# Designing an antibody against an Actinomyces RelE/ParE family toxin

The target is a type II toxin-antitoxin system RelE/ParE family toxin from Actinomyces.

Target sequence: MSAEIVYSTDALVDLDEAWDFTVETSGDPDLAFQQVDALLEAVEGTRSYPLAGSRLDVVVGTPTDSRYVVAGRLLAVYSIEEHFIRVDRIFDTRQDWVSVLVRRG

Starting antibody Fv, with each chain numbered sequentially: VH: QVQLVQSGAEVKKPGASVKVSCKAFGYTSTSVHIHWVRQAPGQGLEWVGWIIYKYGVPNYAQKFQGRVTMTRDTSISTAYMELSRLRSDDTAVYYCARQDIGSGGGSSSYYWGQGTMVTVSS VL: DIQMTQSPSSVSASVGDRVTIACRASQSISNDLNWYQQRPGKAPQLLIYAASNLQSGVPSRFSGSGSGTDFTLTINSLQPEDFATYYCQQAARSRYTFGGGTKLEIK

Predicted complex (target, then binder):
Amino acid sequence: MSAEIVYSTDALVDLDEAWDFTVETSGDPDLAFQQVDALLEAVEGTRSYPLAGSRLDVVVGTPTDSRYVVAGRLLAVYSIEEHFIRVDRIFDTRQDWVSVLVRRG
Amino acid sequence: QVQLVQSGAEVKKPGASVKVSCKAFGYTSTSVHIHWVRQAPGQGLEWVGWIIYKYGVPNYAQKFQGRVTMTRDTSISTAYMELSRLRSDDTAVYYCARQDIGSGGGSSSYYWGQGTMVTVSS
Amino acid sequence: DIQMTQSPSSVSASVGDRVTIACRASQSISNDLNWYQQRPGKAPQLLIYAASNLQSGVPSRFSGSGSGTDFTLTINSLQPEDFATYYCQQAARSRYTFGGGTKLEIK
Repeated sequence: MSAEIVYSTDALVDLDEAWDFTVETSGDPDLAFQQVDALLEAVEGTRSYPLAGSRLDVVVGTPTDSRYVVAGRLLAVYSIEEHFIRVDRIFDTRQDWVSVLVRRG
Repeated sequence: QVQLVQSGAEVKKPGASVKVSCKAFGYTSTSVHIHWVRQAPGQGLEWVGWIIYKYGVPNYAQKFQGRVTMTRDTSISTAYMELSRLRSDDTAVYYCARQDIGSGGGSSSYYWGQGTMVTVSS
Repeated sequence: DIQMTQSPSSVSASVGDRVTIACRASQSISNDLNWYQQRPGKAPQLLIYAASNLQSGVPSRFSGSGSGTDFTLTINSLQPEDFATYYCQQAARSRYTFGGGTKLEIK
């Protein structure tokens, strides 16, 4: 059985903001649908292959077991728990998402 | 052709919760968004939120944050909306609406359920 | 959230009349605006999407115009079946919002 995926409150807010940013910059709600779909599909892939995402510790320079997956212009930071995968944050790759993560710890 | 059938009318006391279901009939893609829209008696339409049906990922109107939960069960083609800590001004008809992905933001692919009356009274 | 203001709240008109309904957004929504018709006792139905595009099956007497913050629904030569309530709705943000509605009544 594949692991269950849980989205944190922060990740859901992040997703809403990524949607709005895409519409603001492109004027195209269909592009926002497509980008979000691509990201969520990549996150679904972690059910079967939790370790396939990139290691976050390499990018942020501090110890963490968290990983991330990228789909187009969006990425999701996730943690692997005993019985589920938790999506912790979602970012647009064009933003300074590493600084956001470092500020929070 | 796609048809959405909602669960029956509910009468609830203040402080209770209600869970409304919305079942799709016909051969349908899971690549849809399911919207929930309510309408108090004699009043206008109010958007409650939507769920990205394929992944079960919700987005709620700010007014309902913390009181609404939207879920779905793809194995029975059903979406759910649960509203907690009910109060009398939650009395309304609650509609589900299916939006096919790939249509423009106001796409021609919206299909509506028949509505579910939820009455909250002492 | 984007607030949508609809005017008038009601209008009385006769069969054959031309009616114009206005909708204003609190900030620019480009052309990401929908119009819905709701007949009494029925679920809403989409009339116009992206401000000016008629939904399949909608009669040509309906038209939409506008962009940015100011939008108009026009019904030319009203028919008996057009007496209903009309709503605008923005689709420019992930959190959708509706206008207050305009009830079109037979004079």

All structures and effects described here are a model's predictions, and none has been measured.

## Light-chain Ala91Tyr

Light-chain Ala91, in CDR-L3, only grazes target Pro29. What happens with a tyrosine here?

Predicted binding is improved, and this design becomes the current lead. Tyr91 rests against target Pro29, probably because its broad ring reaches a nonpolar surface that alanine leaves mostly uncovered.

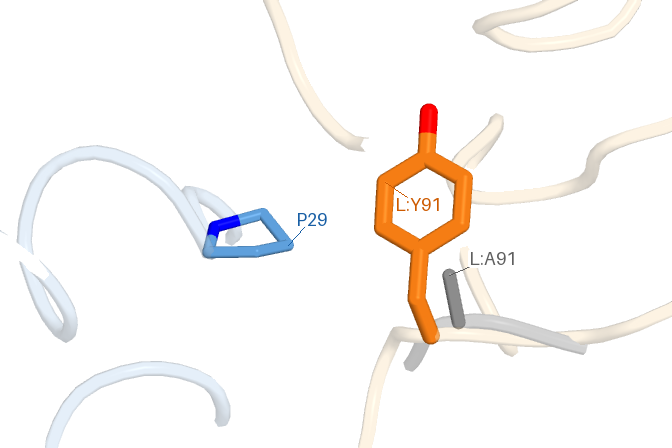
Light-chain Ala91Tyr beside target Pro29, with the old side chain gray, the new one orange and the target blue. Dashes in these pictures mark polar contacts in a single prediction; the text counts only contacts that most of the models share.

## Light-chain Ser30Gly and Arg93Leu

In the light chain, Ser30 of CDR-L1 brushes target Gly27, while Arg93 of CDR-L3 lies against target Asp20. How do glycine and leucine compare?

Predicted affinity falls sharply. The antibody cannot be placed reliably on the target, so no new contacts can be read. Losing a positive charge beside Asp20 may matter, but the two changes cannot be separated here.

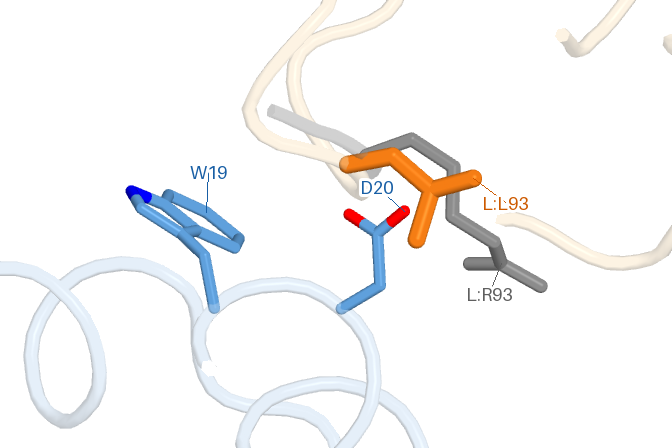
Light-chain Arg93Leu, overlaid on the earlier design's pose, with target Trp19 and Asp20.

## Light-chain Arg93Asn

What if light-chain Arg93, the neighbor of target Asp20, changes alone to asparagine?

Computed binding goes down steeply. Asn93 still touches Asp20, but heavy-chain Pro58 loses contact with target Leu12, and light-chain Ser94 loses its hydrogen bond to target Asp16. A long, positive side chain may help seat the antibody on this acidic stretch of helix.

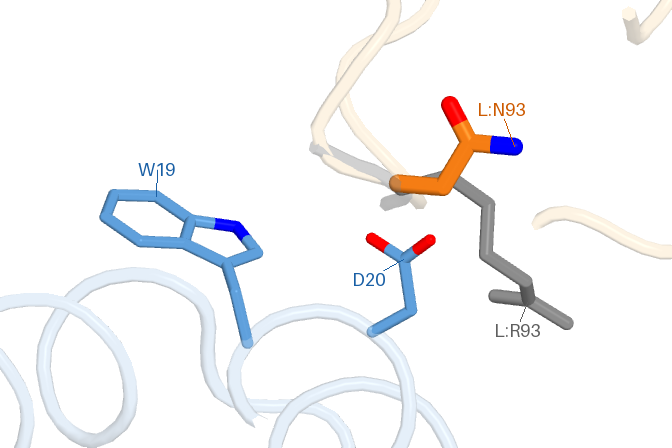
Light-chain Arg93Asn with target Trp19 and Asp20.

## Heavy-chain Ser29Phe and light-chain Ser94Ala

Heavy-chain Ser29, in CDR-H1, has no consistent target contact. Light-chain Ser94, in CDR-L3, hydrogen-bonds to target Asp16 and Asp20 and leans on Trp19. What follows when they become phenylalanine and alanine, respectively?

The pair is predicted to be very harmful, and no dependable binding arrangement emerges. The missing Ser94 hydroxyl is a plausible cause, though Phe29 could contribute too.

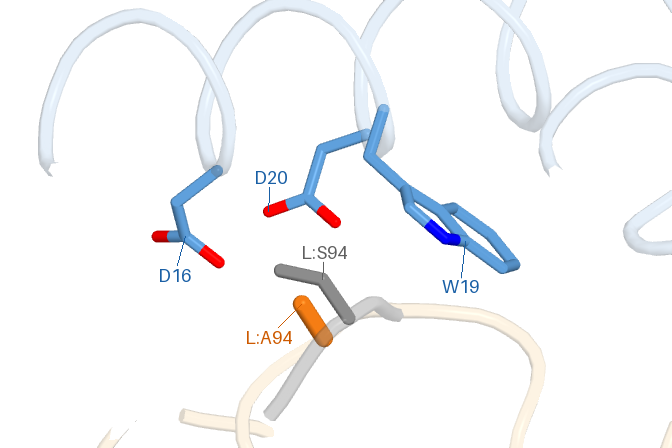
Light-chain Ser94Ala, overlaid on the earlier design's pose, with target Asp16, Trp19 and Asp20.

## Light-chain Ala92Glu

Light-chain Ala92, in CDR-L3, makes glancing contact with target Val23. How does the longer glutamate fare?

Predicted binding is reduced. Glu92 makes fuller contact with Val23, but holding a charge against a nonpolar side chain, near an already acidic surface, probably costs more than the contact gains.

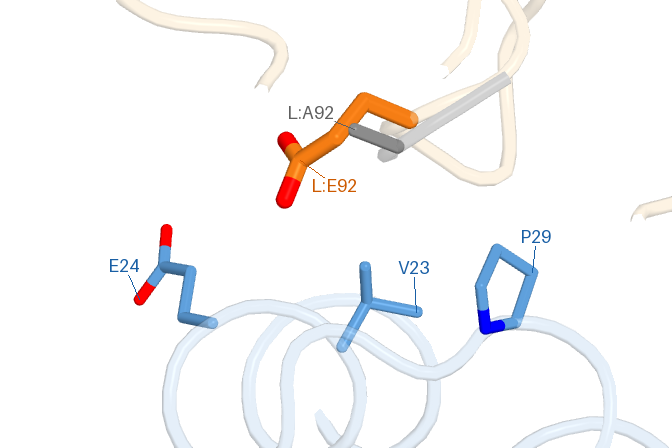
Light-chain Ala92Glu with target Val23, Glu24 and Pro29.

## Light-chain Ser94Ala

Light-chain Ser94 hydrogen-bonds to target Asp16 and Asp20. What does alanine do on its own?

It is predicted to diminish binding. Ala94 touches target Asp16 and Trp19 and keeps the backbone hydrogen bond to Asp20, but the side-chain hydrogen bonds are gone. The hydroxyl, a good partner for carboxylates, appears to be what counts.

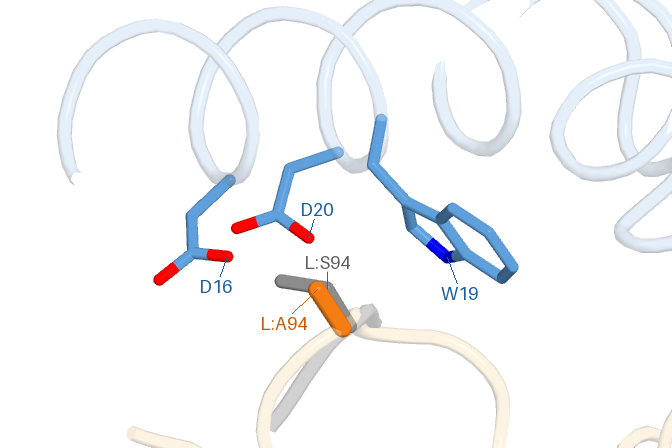
Light-chain Ser94Ala with target Asp16, Trp19 and Asp20.

## Light-chain Tyr91Asn and Tyr96Arg

In CDR-L3, light-chain Tyr91 covers target Pro29, and light-chain Tyr96 just reaches target Phe33. What if they become asparagine and arginine?

Computed binding goes down. Neither new residue keeps a steady hold on the target, and light-chain Ser94 loses a hydrogen bond to target Asp20. Removing the rings may loosen the loop's fit, though each change's share is unknown.

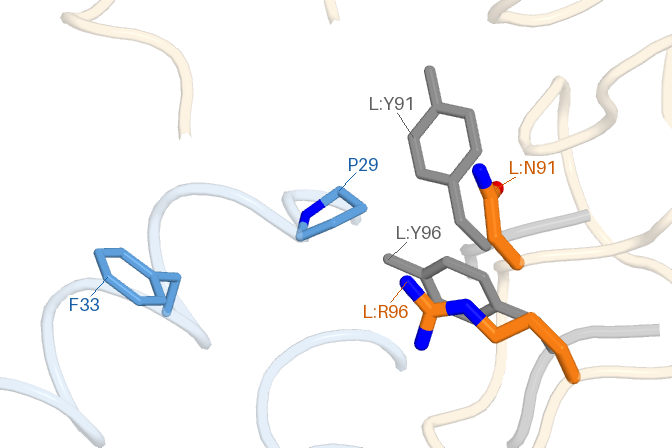
Light-chain Tyr91Asn and Tyr96Arg with target Pro29 and Phe33.

## Heavy-chain Gly104Asn

Heavy-chain Gly104, in CDR-H3, hydrogen-bonds through its backbone to target Asp30. What does an asparagine do here?

The change is predicted to be harmful. The hydrogen bond disappears, and Asn104 finds no lasting contact in return. Glycine's flexibility may be what lets the loop turn its backbone toward Asp30.

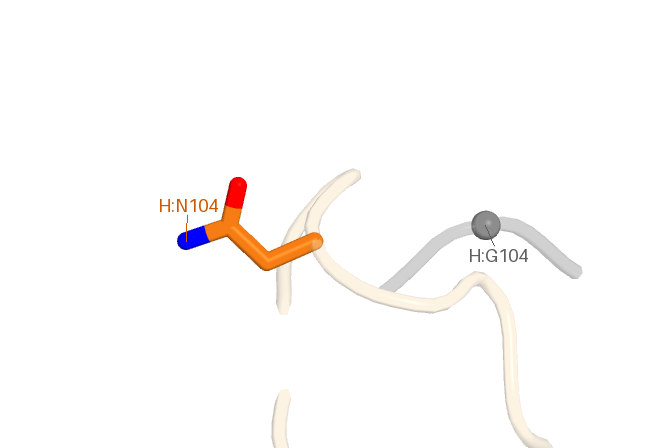
Heavy-chain Gly104Asn, with the earlier antibody overlaid on the new pose.

## Heavy-chain His33Leu

Heavy-chain His33, in CDR-H1, sits against target Phe33. How does leucine compare?

Predicted affinity rises, and this design, which retains light-chain Tyr91, becomes the current lead. Leu33 meets the same target ring, so the contacts alone do not explain the gain. A fully nonpolar side chain may suit phenylalanine better than the more polar histidine does.

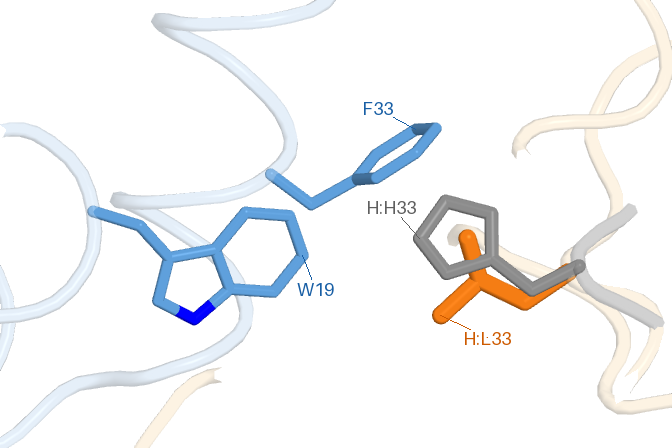
Heavy-chain His33Leu with target Trp19 and Phe33.

## Light-chain Ser94Ala alongside heavy-chain Leu33

In the current lead, light-chain Ser94 still bridges target Asp16 and Asp20. How does alanine fare in this setting?

Predicted binding is greatly reduced. Again, Ala94 touches target Asp16 and Trp19 and keeps only the backbone hydrogen bond to Asp20. The heavy-chain improvement apparently cannot stand in for the hydroxyl.

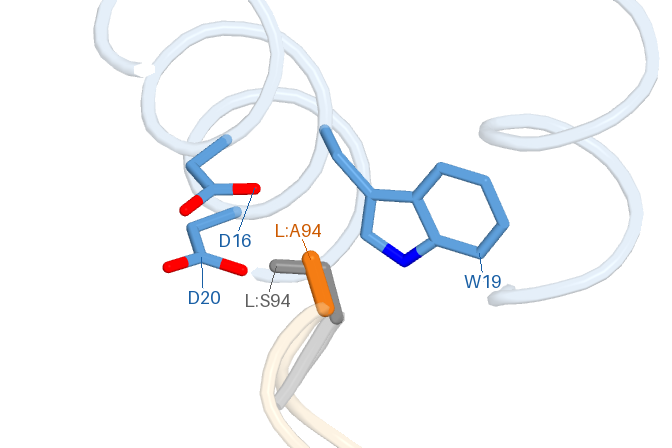
Light-chain Ser94Ala with target Asp16, Trp19 and Asp20.

## Heavy-chain Val32Tyr and light-chain Asp32Leu

Heavy-chain Val32, in CDR-H1, has no regular partner on the target, while light-chain Asp32, in CDR-L1, abuts target Pro29. What comes of making them tyrosine and leucine, respectively?

Together they are predicted to boost binding, and both join the current lead. Heavy-chain Tyr32 gains no steady contact, while light-chain Leu32 lies against Pro29. Replacing a charge with a nonpolar group beside proline is a likely reason, but an indirect effect of the tyrosine cannot be excluded.

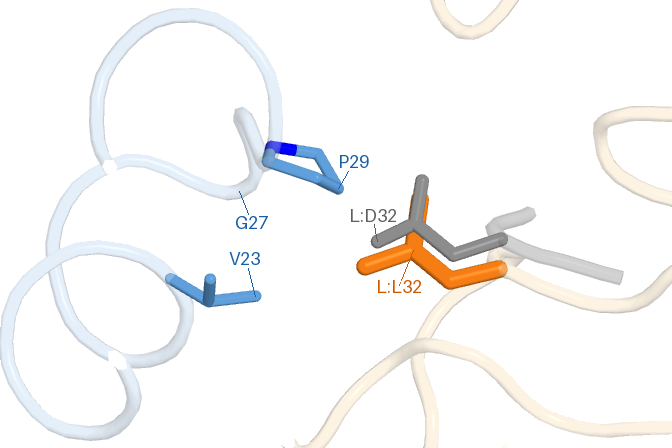
Light-chain Asp32Leu with target Val23, Gly27 and Pro29.

## Heavy-chain Tyr55Val

Heavy-chain Tyr55, in CDR-H2, stretches along target helix residues Asp37, Leu40, Glu41 and Glu44, hydrogen-bonding to Asp37 and Glu41. What happens with the smaller valine?

Predicted affinity falls. Val55 reaches only Leu40 and Glu44 and forms none of those hydrogen bonds. This site seems to use both tyrosine's reach and its hydroxyl.

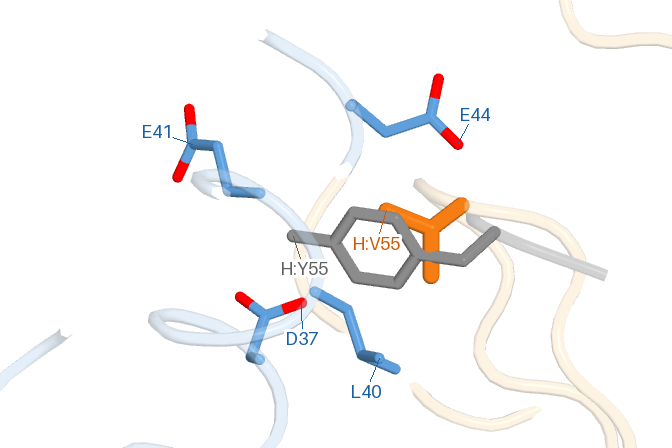
Heavy-chain Tyr55Val with target Asp37, Leu40, Glu41 and Glu44.

## Heavy-chain Ile101Gly and light-chain Tyr91Phe

Heavy-chain Ile101, in CDR-H3, presses on target Phe33, and light-chain Tyr91 on target Pro29. What is the effect of glycine and phenylalanine in their places?

Predicted binding is essentially unchanged, so the current lead stays. Phe91 still covers Pro29, suggesting that the ring matters more than the hydroxyl. Gly101 only skims target Asp30 and Phe33, but a new backbone hydrogen bond from heavy-chain Ser103 to Asp30 may compensate.

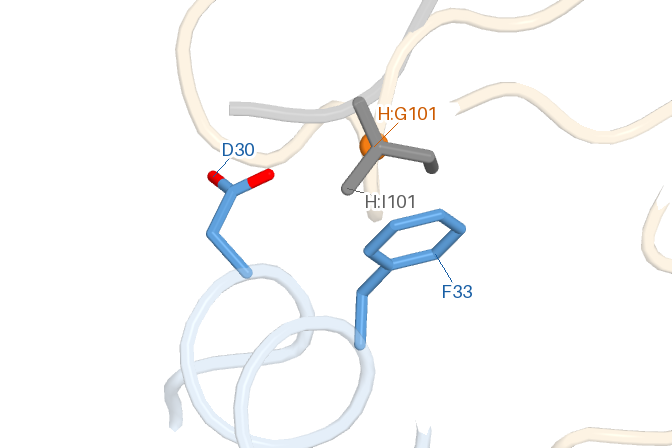
Heavy-chain Ile101Gly with target Asp30 and Phe33.

## Heavy-chain Leu33Ile

Heavy-chain Leu33 contacts target Phe33. Does switching to its isomer, isoleucine, matter?

The change is predicted to be harmless but brings no clear gain, and is not kept. Ile33 meets the same ring, so nonpolar character probably matters more than branching.

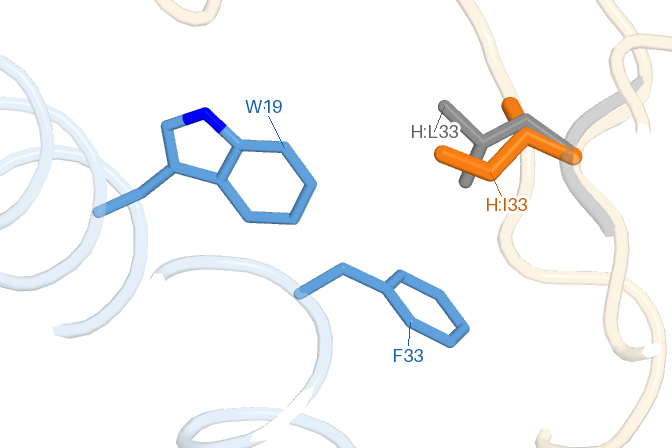
Heavy-chain Leu33Ile with target Trp19 and Phe33.

## Light-chain Arg93Lys and Arg95Lys

In CDR-L3, light-chain Arg93 lies against target Asp20, and light-chain Arg95 now only brushes target Asp16. What if both become lysine?

Computed binding stays about level, and the current lead stands. Lys93 keeps the Asp20 contact, and Lys95 forms a salt bridge with Asp16. Either long, positive side chain seems to suit this acidic patch.

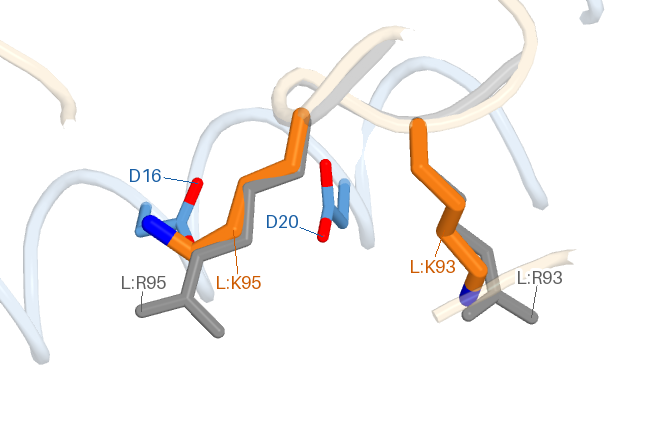
Light-chain Arg93Lys and Arg95Lys with target Asp16 and Asp20.

## What this target wants from a binder

The best design overall carries heavy-chain Val32Tyr and His33Leu with light-chain Asp32Leu and Ala91Tyr. Its predicted binding is far better than the starting antibody's, and its interface is modelled with confidence.

Final sequence: VH: QVQLVQSGAEVKKPGASVKVSCKAFGYTSTSYLIHWVRQAPGQGLEWVGWIIYKYGVPNYAQKFQGRVTMTRDTSISTAYMELSRLRSDDTAVYYCARQDIGSGGGSSSYYWGQGTMVTVSS VL: DIQMTQSPSSVSASVGDRVTIACRASQSISNLLNWYQQRPGKAPQLLIYAASNLQSGVPSRFSGSGSGTDFTLTINSLQPEDFATYYCQQYARSRYTFGGGTKLEIK

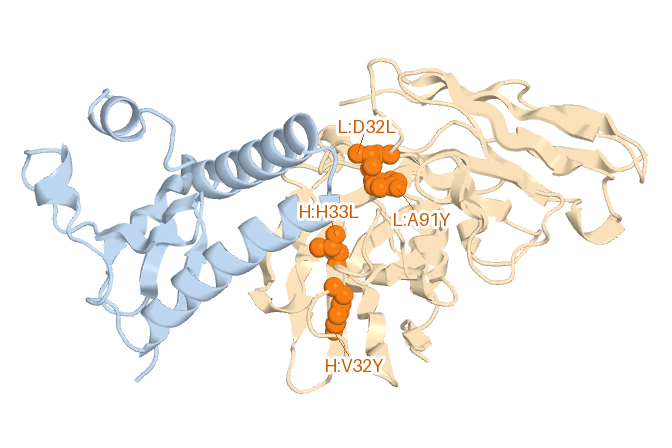
The final complex, with the target pale blue, the antibody pale orange and side chains that differ from the start as orange spheres.

The predictions favor nonpolar cover for target Pro29 and Phe33. For Pro29, that means an aromatic ring at light-chain 91 and probably leucine at light-chain 32, which was tested only together with heavy-chain Tyr32. For Phe33, it means leucine or isoleucine at heavy-chain 33.

On the acidic helical surfaces, they favor hydroxyls and positive charges. Target Asp16 and Asp20 are matched by serine at light-chain 94 and arginine or lysine at light-chain 93. Target Asp37 and Glu41 are matched by tyrosine at heavy-chain 55, while glycine at heavy-chain 104 offers its backbone to target Asp30. Heavy-chain Trp50, Lys54, Val57 and Pro58 also meet the target, though none was varied.

The predictions argue against removing the hydroxyl of light-chain Ser94, shrinking heavy-chain Tyr55, enlarging heavy-chain Gly104, neutralizing light-chain 93 or putting an acid at light-chain 92.